User: An exposed tryptophan sits among tyrosines and prolines on FIG007785, an exported protein from Cardiobacterium hominis. How does this 92-residue minibinder meet that surface?

Target: MRLGAPLPATTTELPPPLQSQTSSHTAVAKTLRIPAQNAARKLRYLACLLTLAALPARAAEYLWLYDGERPIHAEVVYSDEDRARGLMYRPWLAPYSGMLFISAPPQAVAFWMKNTLIPLEMRFYDARGERITRHLARPCSKPPCAHYPARGQTAYVLETRARYRLVAPPYPLQFLPALPQ

Starting binder: MFLAELALGKNLVFLFIDKEEKTFIVIQQSKDDDGKKGDPIITTYSIDDLKKMGKNIIKKIFEKLGLDELYEEMVKKKKEKSVEKEIEDLLK

The two are predicted to dock like this:
């Protein structure tokens, strides 16, 4: 569920815009910026973080997707921290739920299942939403964990409950529209 | 399997069938009485749920979800028959 070793040099372009599903649950995005190692600055910075924690909690961002077979209510992650954590330690995932990992810019990625308690289906998509790669991934509690590489430049990774079906057609990933704000 | 997208006023609805789980799925986003946009709501109906409804399944579902006007719009656009056929096929 985590980004693996990226292959190419960095590209700084942002991912394609998602159709807005932004609600009153908008996440507070800038919480991980910690300045210099000065102890007094760390204490004031921690106090600022505690003040931010007193504000409404950062809400997870969700989108409704269609994977060609099912609608998926996907938690959306784009920061390095959130992508690295992914679905770690979650003992259950609802049948029409998932996690959408966004790479901006698109890049070669490999995922693993470290600290992941349930089997997952990983689907890797290019920037146009065309499926590049599909893996059925097993839980892994202790390294070494297997890596699940994409076969090309990946913009989106969708993780859902594993489905062990004989055929998994490479339907494109679609975003469902939302009501205007 | 995607069946329909329906929009009218403050309501946006998507209809699906999951053929593997044999489930009819309704996803709706609505503004409440105060005009505030709520999070999308998913409602699922198993084979047993659908059979208990008897006739007029789609109409009954839309009435329970407060979507009567959208149901009439779906009928006017002749989308109701194709959705009804897919539900009937699911029940076979």
């Amino acid at each position: 569920m985590r980004l693996g070793a990226p292959l190419p040099a960095t590209t700084t372009e942002l991912p394609p815009p998602l159709q807005s599903q932004t609600s009153s649950h908008t996440a507070v995005a800038k919480t991980l910026r910690i300045p210099a190692q000065n102890a007094a600055r760390k204490l004031r910075y921690l106090a600022c973080l505690l003040t931010l924690a007193a504000l409404p909690a950062r809400a997870a961002e969700y989108l409704w997707l269609y994977d060609g077979e099912r609608p998926i209510h996907a938690e959306v992650v784009y920061s390095d921290e959130d992508r690295a954590r992914g679905l770690m330690y979650r003992p259950w995932l609802a049948p029409y739920s998932g996690m959408l990992f966004i790479s901006a810019p698109p890049q070669a990625v490999a995922f693993w299942m470290k600290n992941t308690l349930i089997p997952l289906e990983m689907r890797f998509y290019d920037a146009r939403g065309e499926r590049i790669t599909r893996h059925l991934a097993r839980p892994c509690s202790k390294p070494p964990c297997a890596h699940y590489p994409a076969r090309g430049q990946t913009a989106y990774v969708l993780e859902t409950r594993a489905r062990y079906r004989l055929v998994a057609p490479p339907y494109p990933l679609q975003f469902l529209p939302a009501l205007p704000q | 399997m995607f069946l329909a997208e329906l929009a009218l006023g403050k309501n946006l609805v998507f209809l699906f069938i999951d053929k593997e789980e044999k489930t009819f799925i309704v996803i709706q986003q609505s503004k409440d009485d105060d005009g505030k946009k709520g999070d999308p709501i998913i409602t699922t109906y198993s084979i047993d749920d659908l059979k208990k409804m008897g006739k007029n399944i789609i109409k009954k579902i839309f009435e329970k979800l407060g979507l009567d006007e959208l149901y009439e719009e779906m009928v006017k656009k002749k989308k109701e028959k194709s959705v009804e056929k897919e539900i009937e096929d699911l029940l076979k």

Expert: Every structure and outcome here is computed, and none is measured. The binder's sheet lays F2, F14, F16, I25 and I27 across the target's W64, Y66, P71, Y96, L176 and P177. At one edge, binder D18, E20 and E21 form salt bridges with target R70. At the other, binder L12, Q29 and K37 meet target L179.

User: What does K10->F/F16->W/Q29->I/P40->V do to the binder?

Expert: F16 rests on target Y66, P71 and L176, and P40 on W64. K10 grazes target L179, whose backbone hydrogen-bonds to Q29. The mutant comes out far behind in the prediction, with no reliable placement. Crowding or a lost hydrogen bond could contribute, but no single substitution can be blamed.

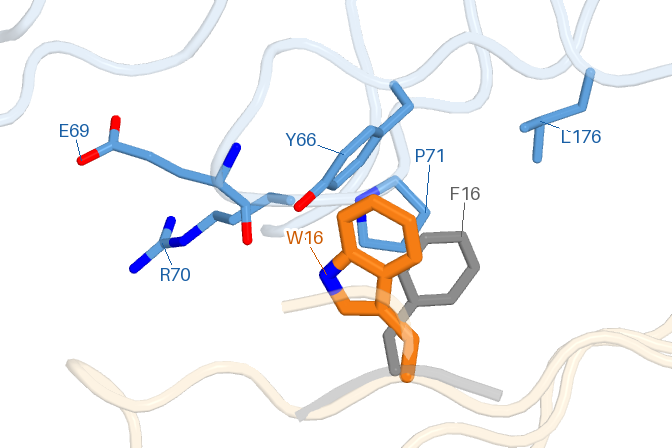
F16->W is overlaid on the parent pose near Y66, P71 and L176, with the old side chain gray, the new orange and target residues blue. Throughout, dashed lines are the polar contacts of just the one model drawn; a bond that most other predictions lack is treated as absent in the text.

User: And D18->E alone?

Expert: D18 pairs with target R70 and hydrogen-bonds to Y96. Lengthening it is predicted to be very damaging, and the docking becomes uncertain. Since the charge is unchanged, reach seems to matter in this setting.

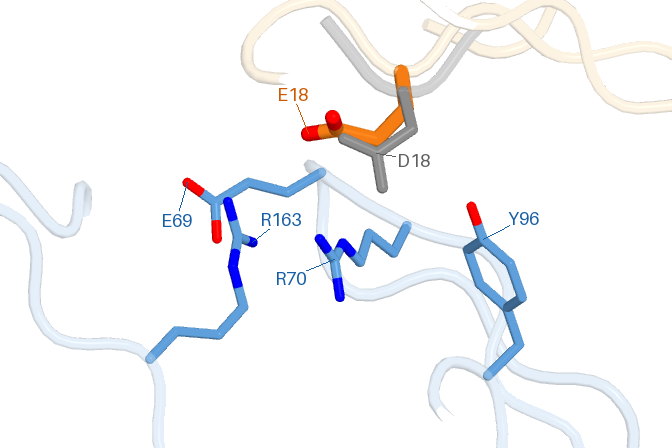
D18->E is shown with target R70, Y96 and R163.

User: What about K37->T?

Expert: K37 lies in a loop against target L179. The substitution is predicted to be tolerated, with no real change, so the parent sequence stays. Threonine only brushes target L179 and Q181, suggesting that the lysine's packing adds little.

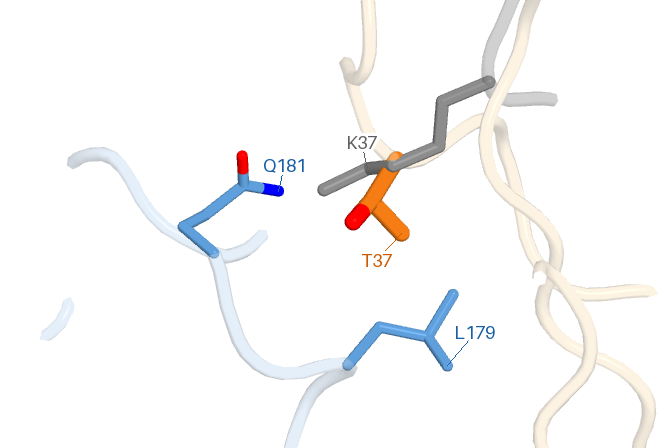
K37->T appears beside target L179 and Q181 in the new pose.

User: How does E21->W/D39->F fare?

Expert: E21 forms a salt bridge with target R70, while D39 skims S23. This mutant is expected to be a much weaker binder and has no convincing pose. Losing the charge pair is a plausible cause, though both loop positions change together.

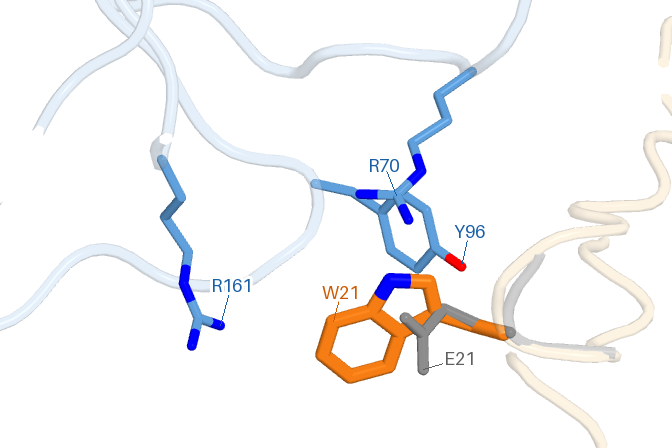
E21->W is overlaid on the parent pose near target R70 and Y96.

User: What happens with I25->Y?

Expert: I25, on the third strand, nestles against target P71 and Y96. Tyrosine comes out far behind in the prediction. No dependable complex emerges, perhaps because the ring needs more room than isoleucine does.

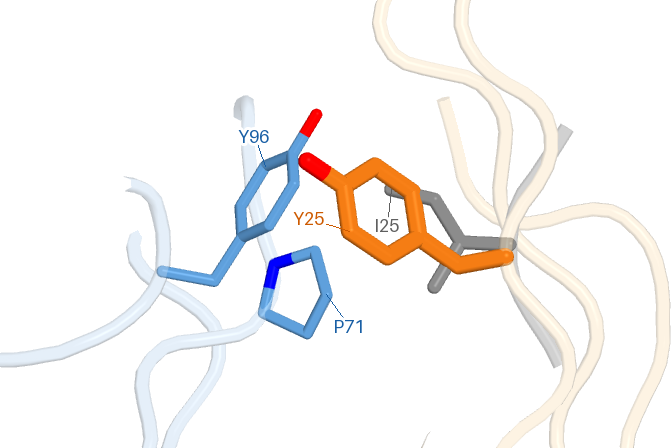
I25->Y is overlaid on the parent pose by target P71 and Y96.

User: And F16->W/K37->T/P40->R/I42->Y?

Expert: F16 covers the target's Y66 patch, K37 meets L179, and P40 and I42 share W64, with I42 also reaching Y96. The combination is predicted to be highly damaging, leaving the placement unresolved. Because K37->T is tolerated alone, suspicion falls on the three enlarged side chains.

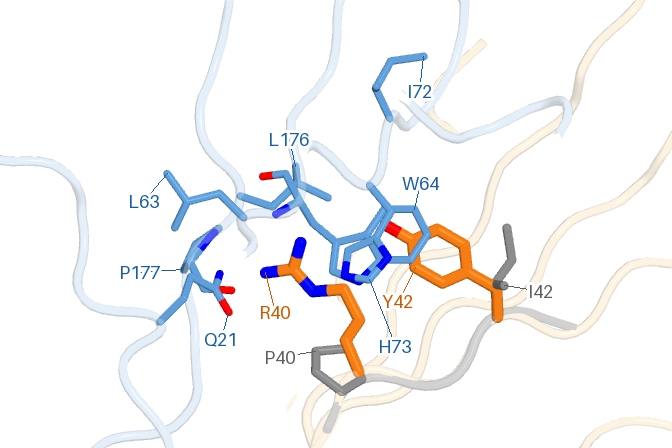
I42->Y and P40->R are overlaid on the parent pose near target W64 and H73.

User: What of E5->K/F14->N/F16->L/K37->T?

Expert: E5 grazes target P177, F14 covers L176 and P177, F16 also meets L176, and K37 leans on L179. A much weaker binder is expected, with no settled pose. Removing both rings from the second strand probably thins the hydrophobic face.

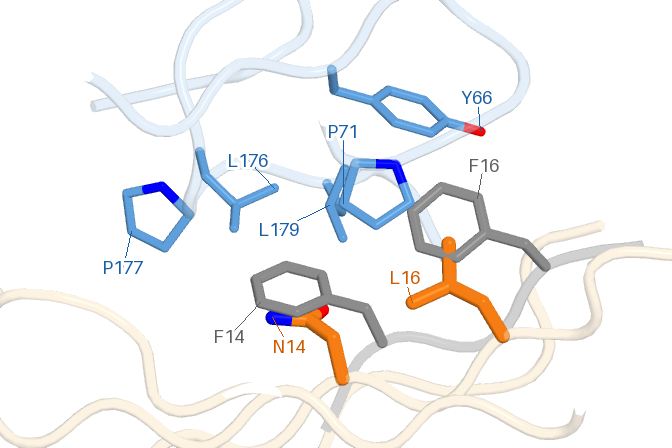
F16->L and F14->N are shown with target Y66, P71, L176 and P177.

User: How about F2->L/F14->E/F16->N/I25->S?

Expert: Together these residues cover target Y66, P71, Y96, L176 and P177. In the prediction the mutant comes out far behind and cannot be placed reliably. Three nonpolar side chains become polar, and burying those without hydrogen-bond partners is likely costly.

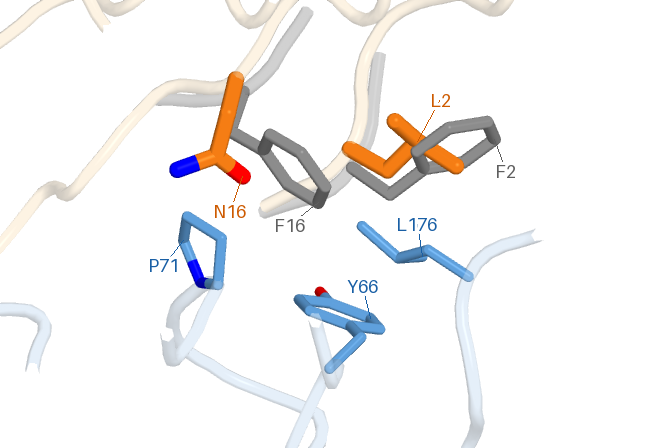
F2->L and F16->N are overlaid on the parent pose near target Y66, P71 and L176.

User: What does Q29->Y/K37->Q do?

Expert: Both original residues touch target L179, and Q29 bonds to its backbone. The pair is predicted to be very damaging. Y29 moves onto target W64, Q37 finds no lasting partner, and the binder shifts, separating its L12 from target A178 and its I42 from target Y96. The new ring contact apparently cannot repay those losses.

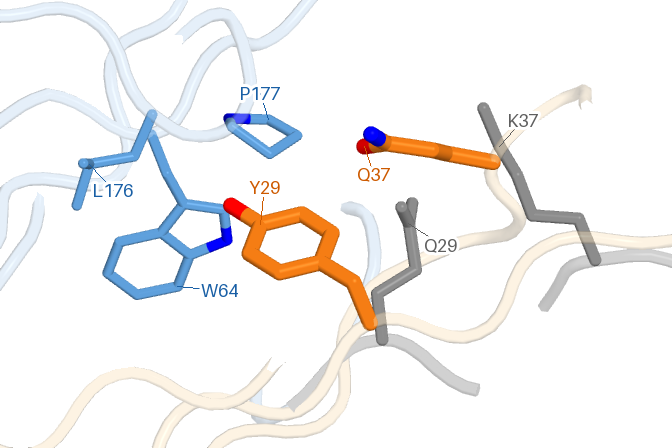
K37->Q and Q29->Y appear in the new pose with target W64, L176 and P177.

User: And F2->I/K10->L/F16->E/Q29->F?

Expert: F2 and F16 share target Y66, while Q29 holds L179 and K10 just reaches it. This is expected to be a far weaker binder, and its docking is unclear. An acid facing the nonpolar patch is one possible culprit among several.

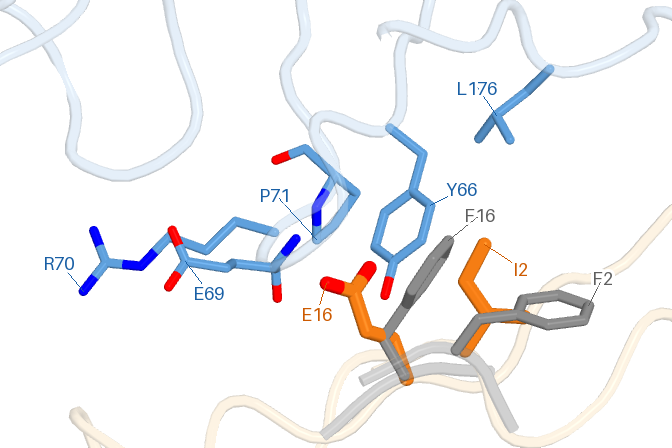
F2->I and F16->E are overlaid on the parent pose by target Y66, P71 and L176.

User: What about F16->Y/S30->L?

Expert: F16 fits against target Y66, P71 and L176, and S30 hardly meets L179. The mutant comes out far behind in the prediction, without a trustworthy pose. The added hydroxyl may be hard to bury, although the leucine could also be responsible.

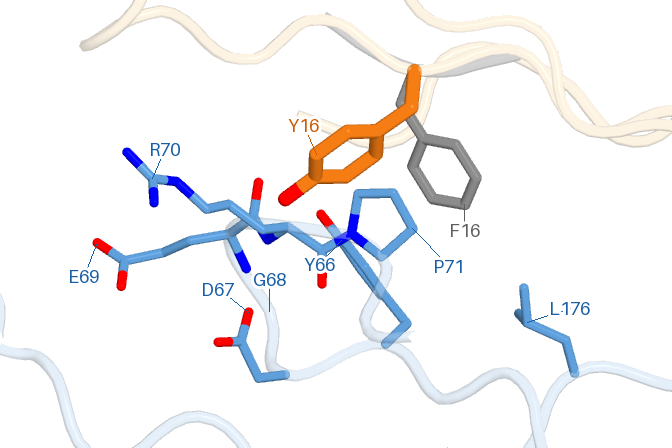
F16->Y is overlaid on the parent pose among target Y66, P71 and L176.

User: How does E5->W fare?

Expert: E5, on the first strand, only grazes target P177. Tryptophan is predicted to be highly advantageous, and this mutant becomes the parent sequence. W5 lies against P177, likely benefiting from the way aromatic faces complement proline rings. As the pose shifts, binder F2, F14 and P40 gain target L176, W64 and H73, respectively. Binder Q29 loses its hydrogen bond to L179, and K37 its packing there.

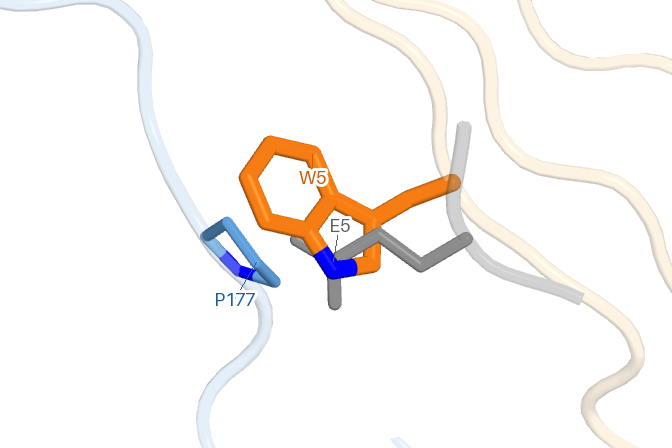
E5->W is shown beside target P177.

User: What happens with E21->Y?

Expert: E21 pairs its charge with target R70. Against the new parent sequence, tyrosine comes out far behind in the prediction. It still touches R70 in a shifted pose, which suggests that packing cannot replace the salt bridge.

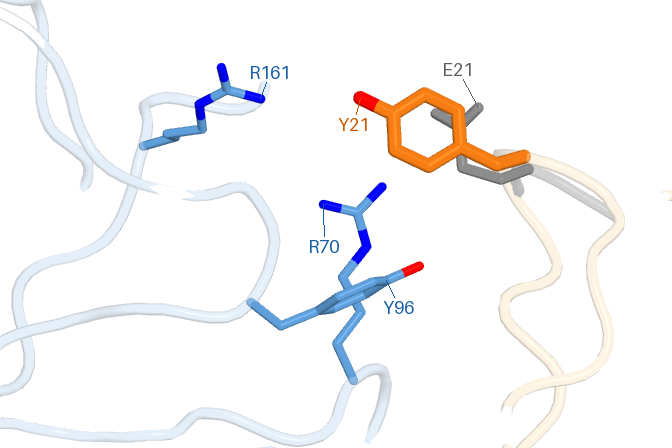
E21->Y is shown with target R70, Y96 and R161.

User: And N11->R/K31->R?

Expert: N11 skims target L179, while K31 rests on it and bonds to the P180 backbone. The mutant is expected to be a stronger binder and becomes the parent sequence. R11 remains peripheral, but R31 bonds to the backbones of target L179 and P180 and meets Q181. The pose shifts, and binder K37 regains L179. Arginine's multiple hydrogen-bond donors may explain the gain, though neither substitution is isolated.

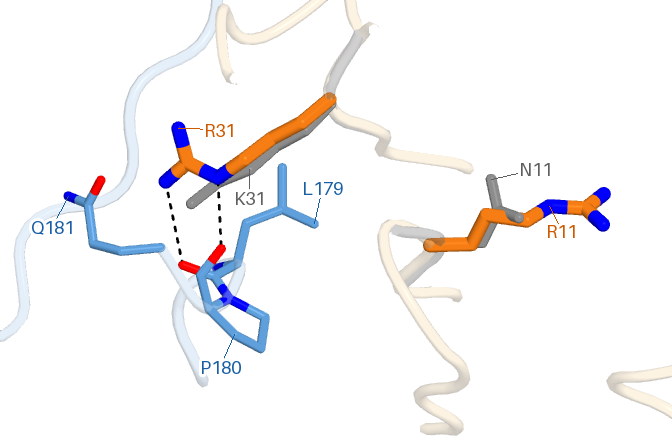
K31->R and N11->R appear in the new pose with target L179, P180 and Q181.

User: What does R31->W do?

Expert: R31 holds the target's tail from L179 to Q181. Tryptophan comes out behind in the prediction. It keeps the L179 packing but loses the backbone bonds, probably the main cost. Binder Q29 and K37 also leave L179, bonding instead to target W64 and the Y62 backbone.

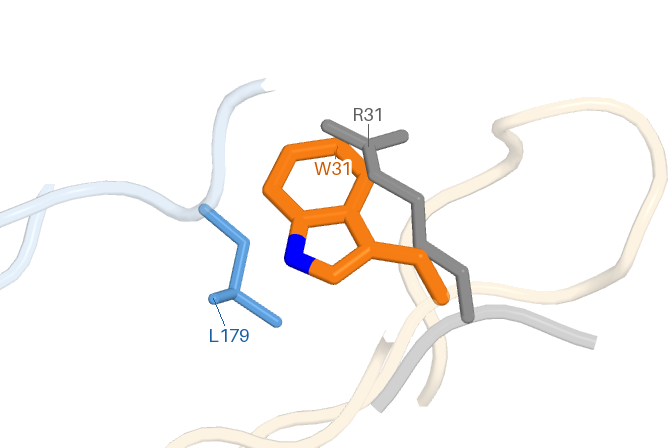
R31->W appears beside target L179 in the new pose.

User: How about Q29->L?

Expert: In this parent sequence, Q29 simply lies against target L179. Leucine is predicted to be very damaging, with no reliable pose. That contact alone does not explain so large an effect.

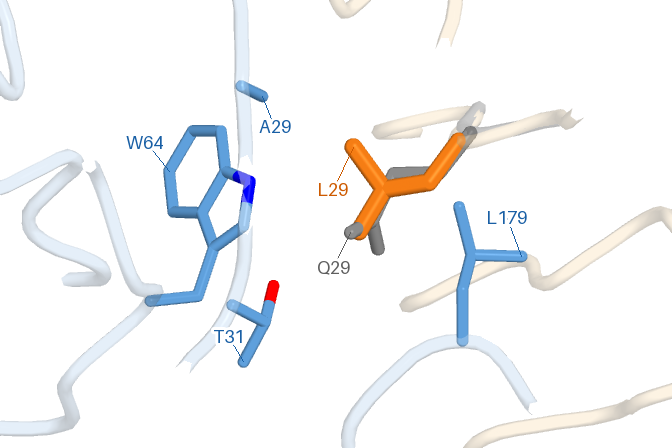
Q29->L is overlaid on the parent pose near target W64 and L179.

User: What of F14->Y/F16->L/R31->G/K37->N?

Expert: The phenylalanines span target W64, Y66, P71, L176 and P177, while R31 and K37 hold L179. A much weaker binder is expected, and its position is uncertain. The substitutions probably disturb both the central packing and the hold on the tail.

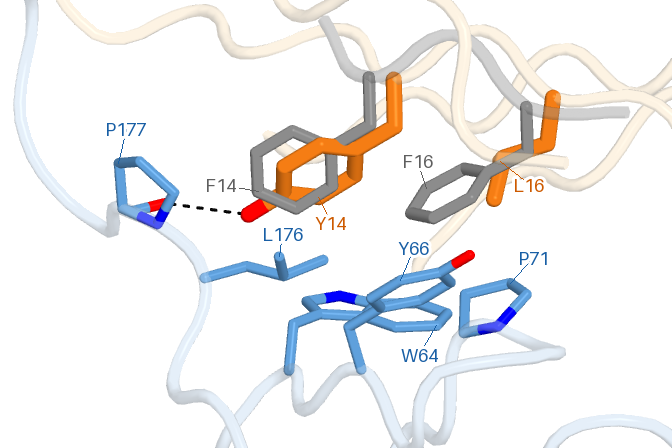
F14->Y and F16->L are shown with target W64, Y66, P71 and L176.

User: And F14->M/D18->E/K37->P/T44->E?

Expert: F14 touches target W64, L176 and P177, D18 engages R70 and Y96, K37 meets L179, and T44 has no stable partner. The mutant comes out ahead in the prediction and becomes the parent sequence. M14 keeps target W64 and L176, and P37 keeps L179. E18 now forms its salt bridge with target R163, while E44 takes over the hydrogen bond to Y96. That handover may explain why D18->E is accommodated here, though no substitution can claim the credit. The shifted pose also costs binder M1 its backbone bond to target E69, and binder E20 loses R70 and nears the like-charged E69.

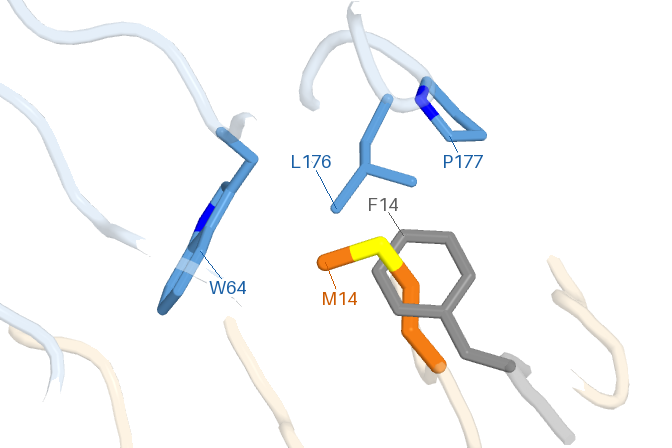
F14->M is shown with target W64, L176 and P177.

User: Which design is best overall?

Expert: That one, which carries E5->W/N11->R/F14->M/D18->E/K31->R/K37->P/T44->E. It comes out far ahead of the start in the prediction, with a confidently modelled interface.

Final binder: MFLAWLALGKRLVMLFIEKEEKTFIVIQQSRDDDGKPGDPIITEYSIDDLKKMGKNIIKKIFEKLGLDELYEEMVKKKKEKSVEKEIEDLLK

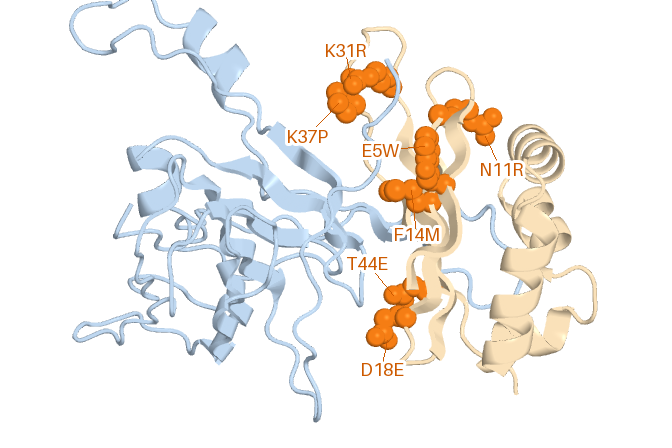
The final complex has the target pale blue and the binder pale orange, with side chains that differ from the start as orange spheres.

User: What does this target want from a binder?

Expert: The predictions favor a nonpolar sheet face with polar edges. On the face, binder W5 covers target P177, F2 and F16 cover Y66 and L176, and phenylalanine or methionine at 14 meets W64 and L176. Binder I25, I27, P40 and I42 extend the packing over target W64, P71 and Y96. Every mutant replacing F16 falls far behind, though always alongside other substitutions.

At one edge, the predictions favor acids at binder 18, 20 and 21 facing target R70 and R163, plus a hydrogen-bond partner for Y96. At the other, they favor binder Q29 beside target L179 and R31 bonding to the tail's backbone. They argue against aromatic replacements at 21, 25 or 31, leucine at 29, small polar or charged residues across the central face, and lengthening D18 on its own.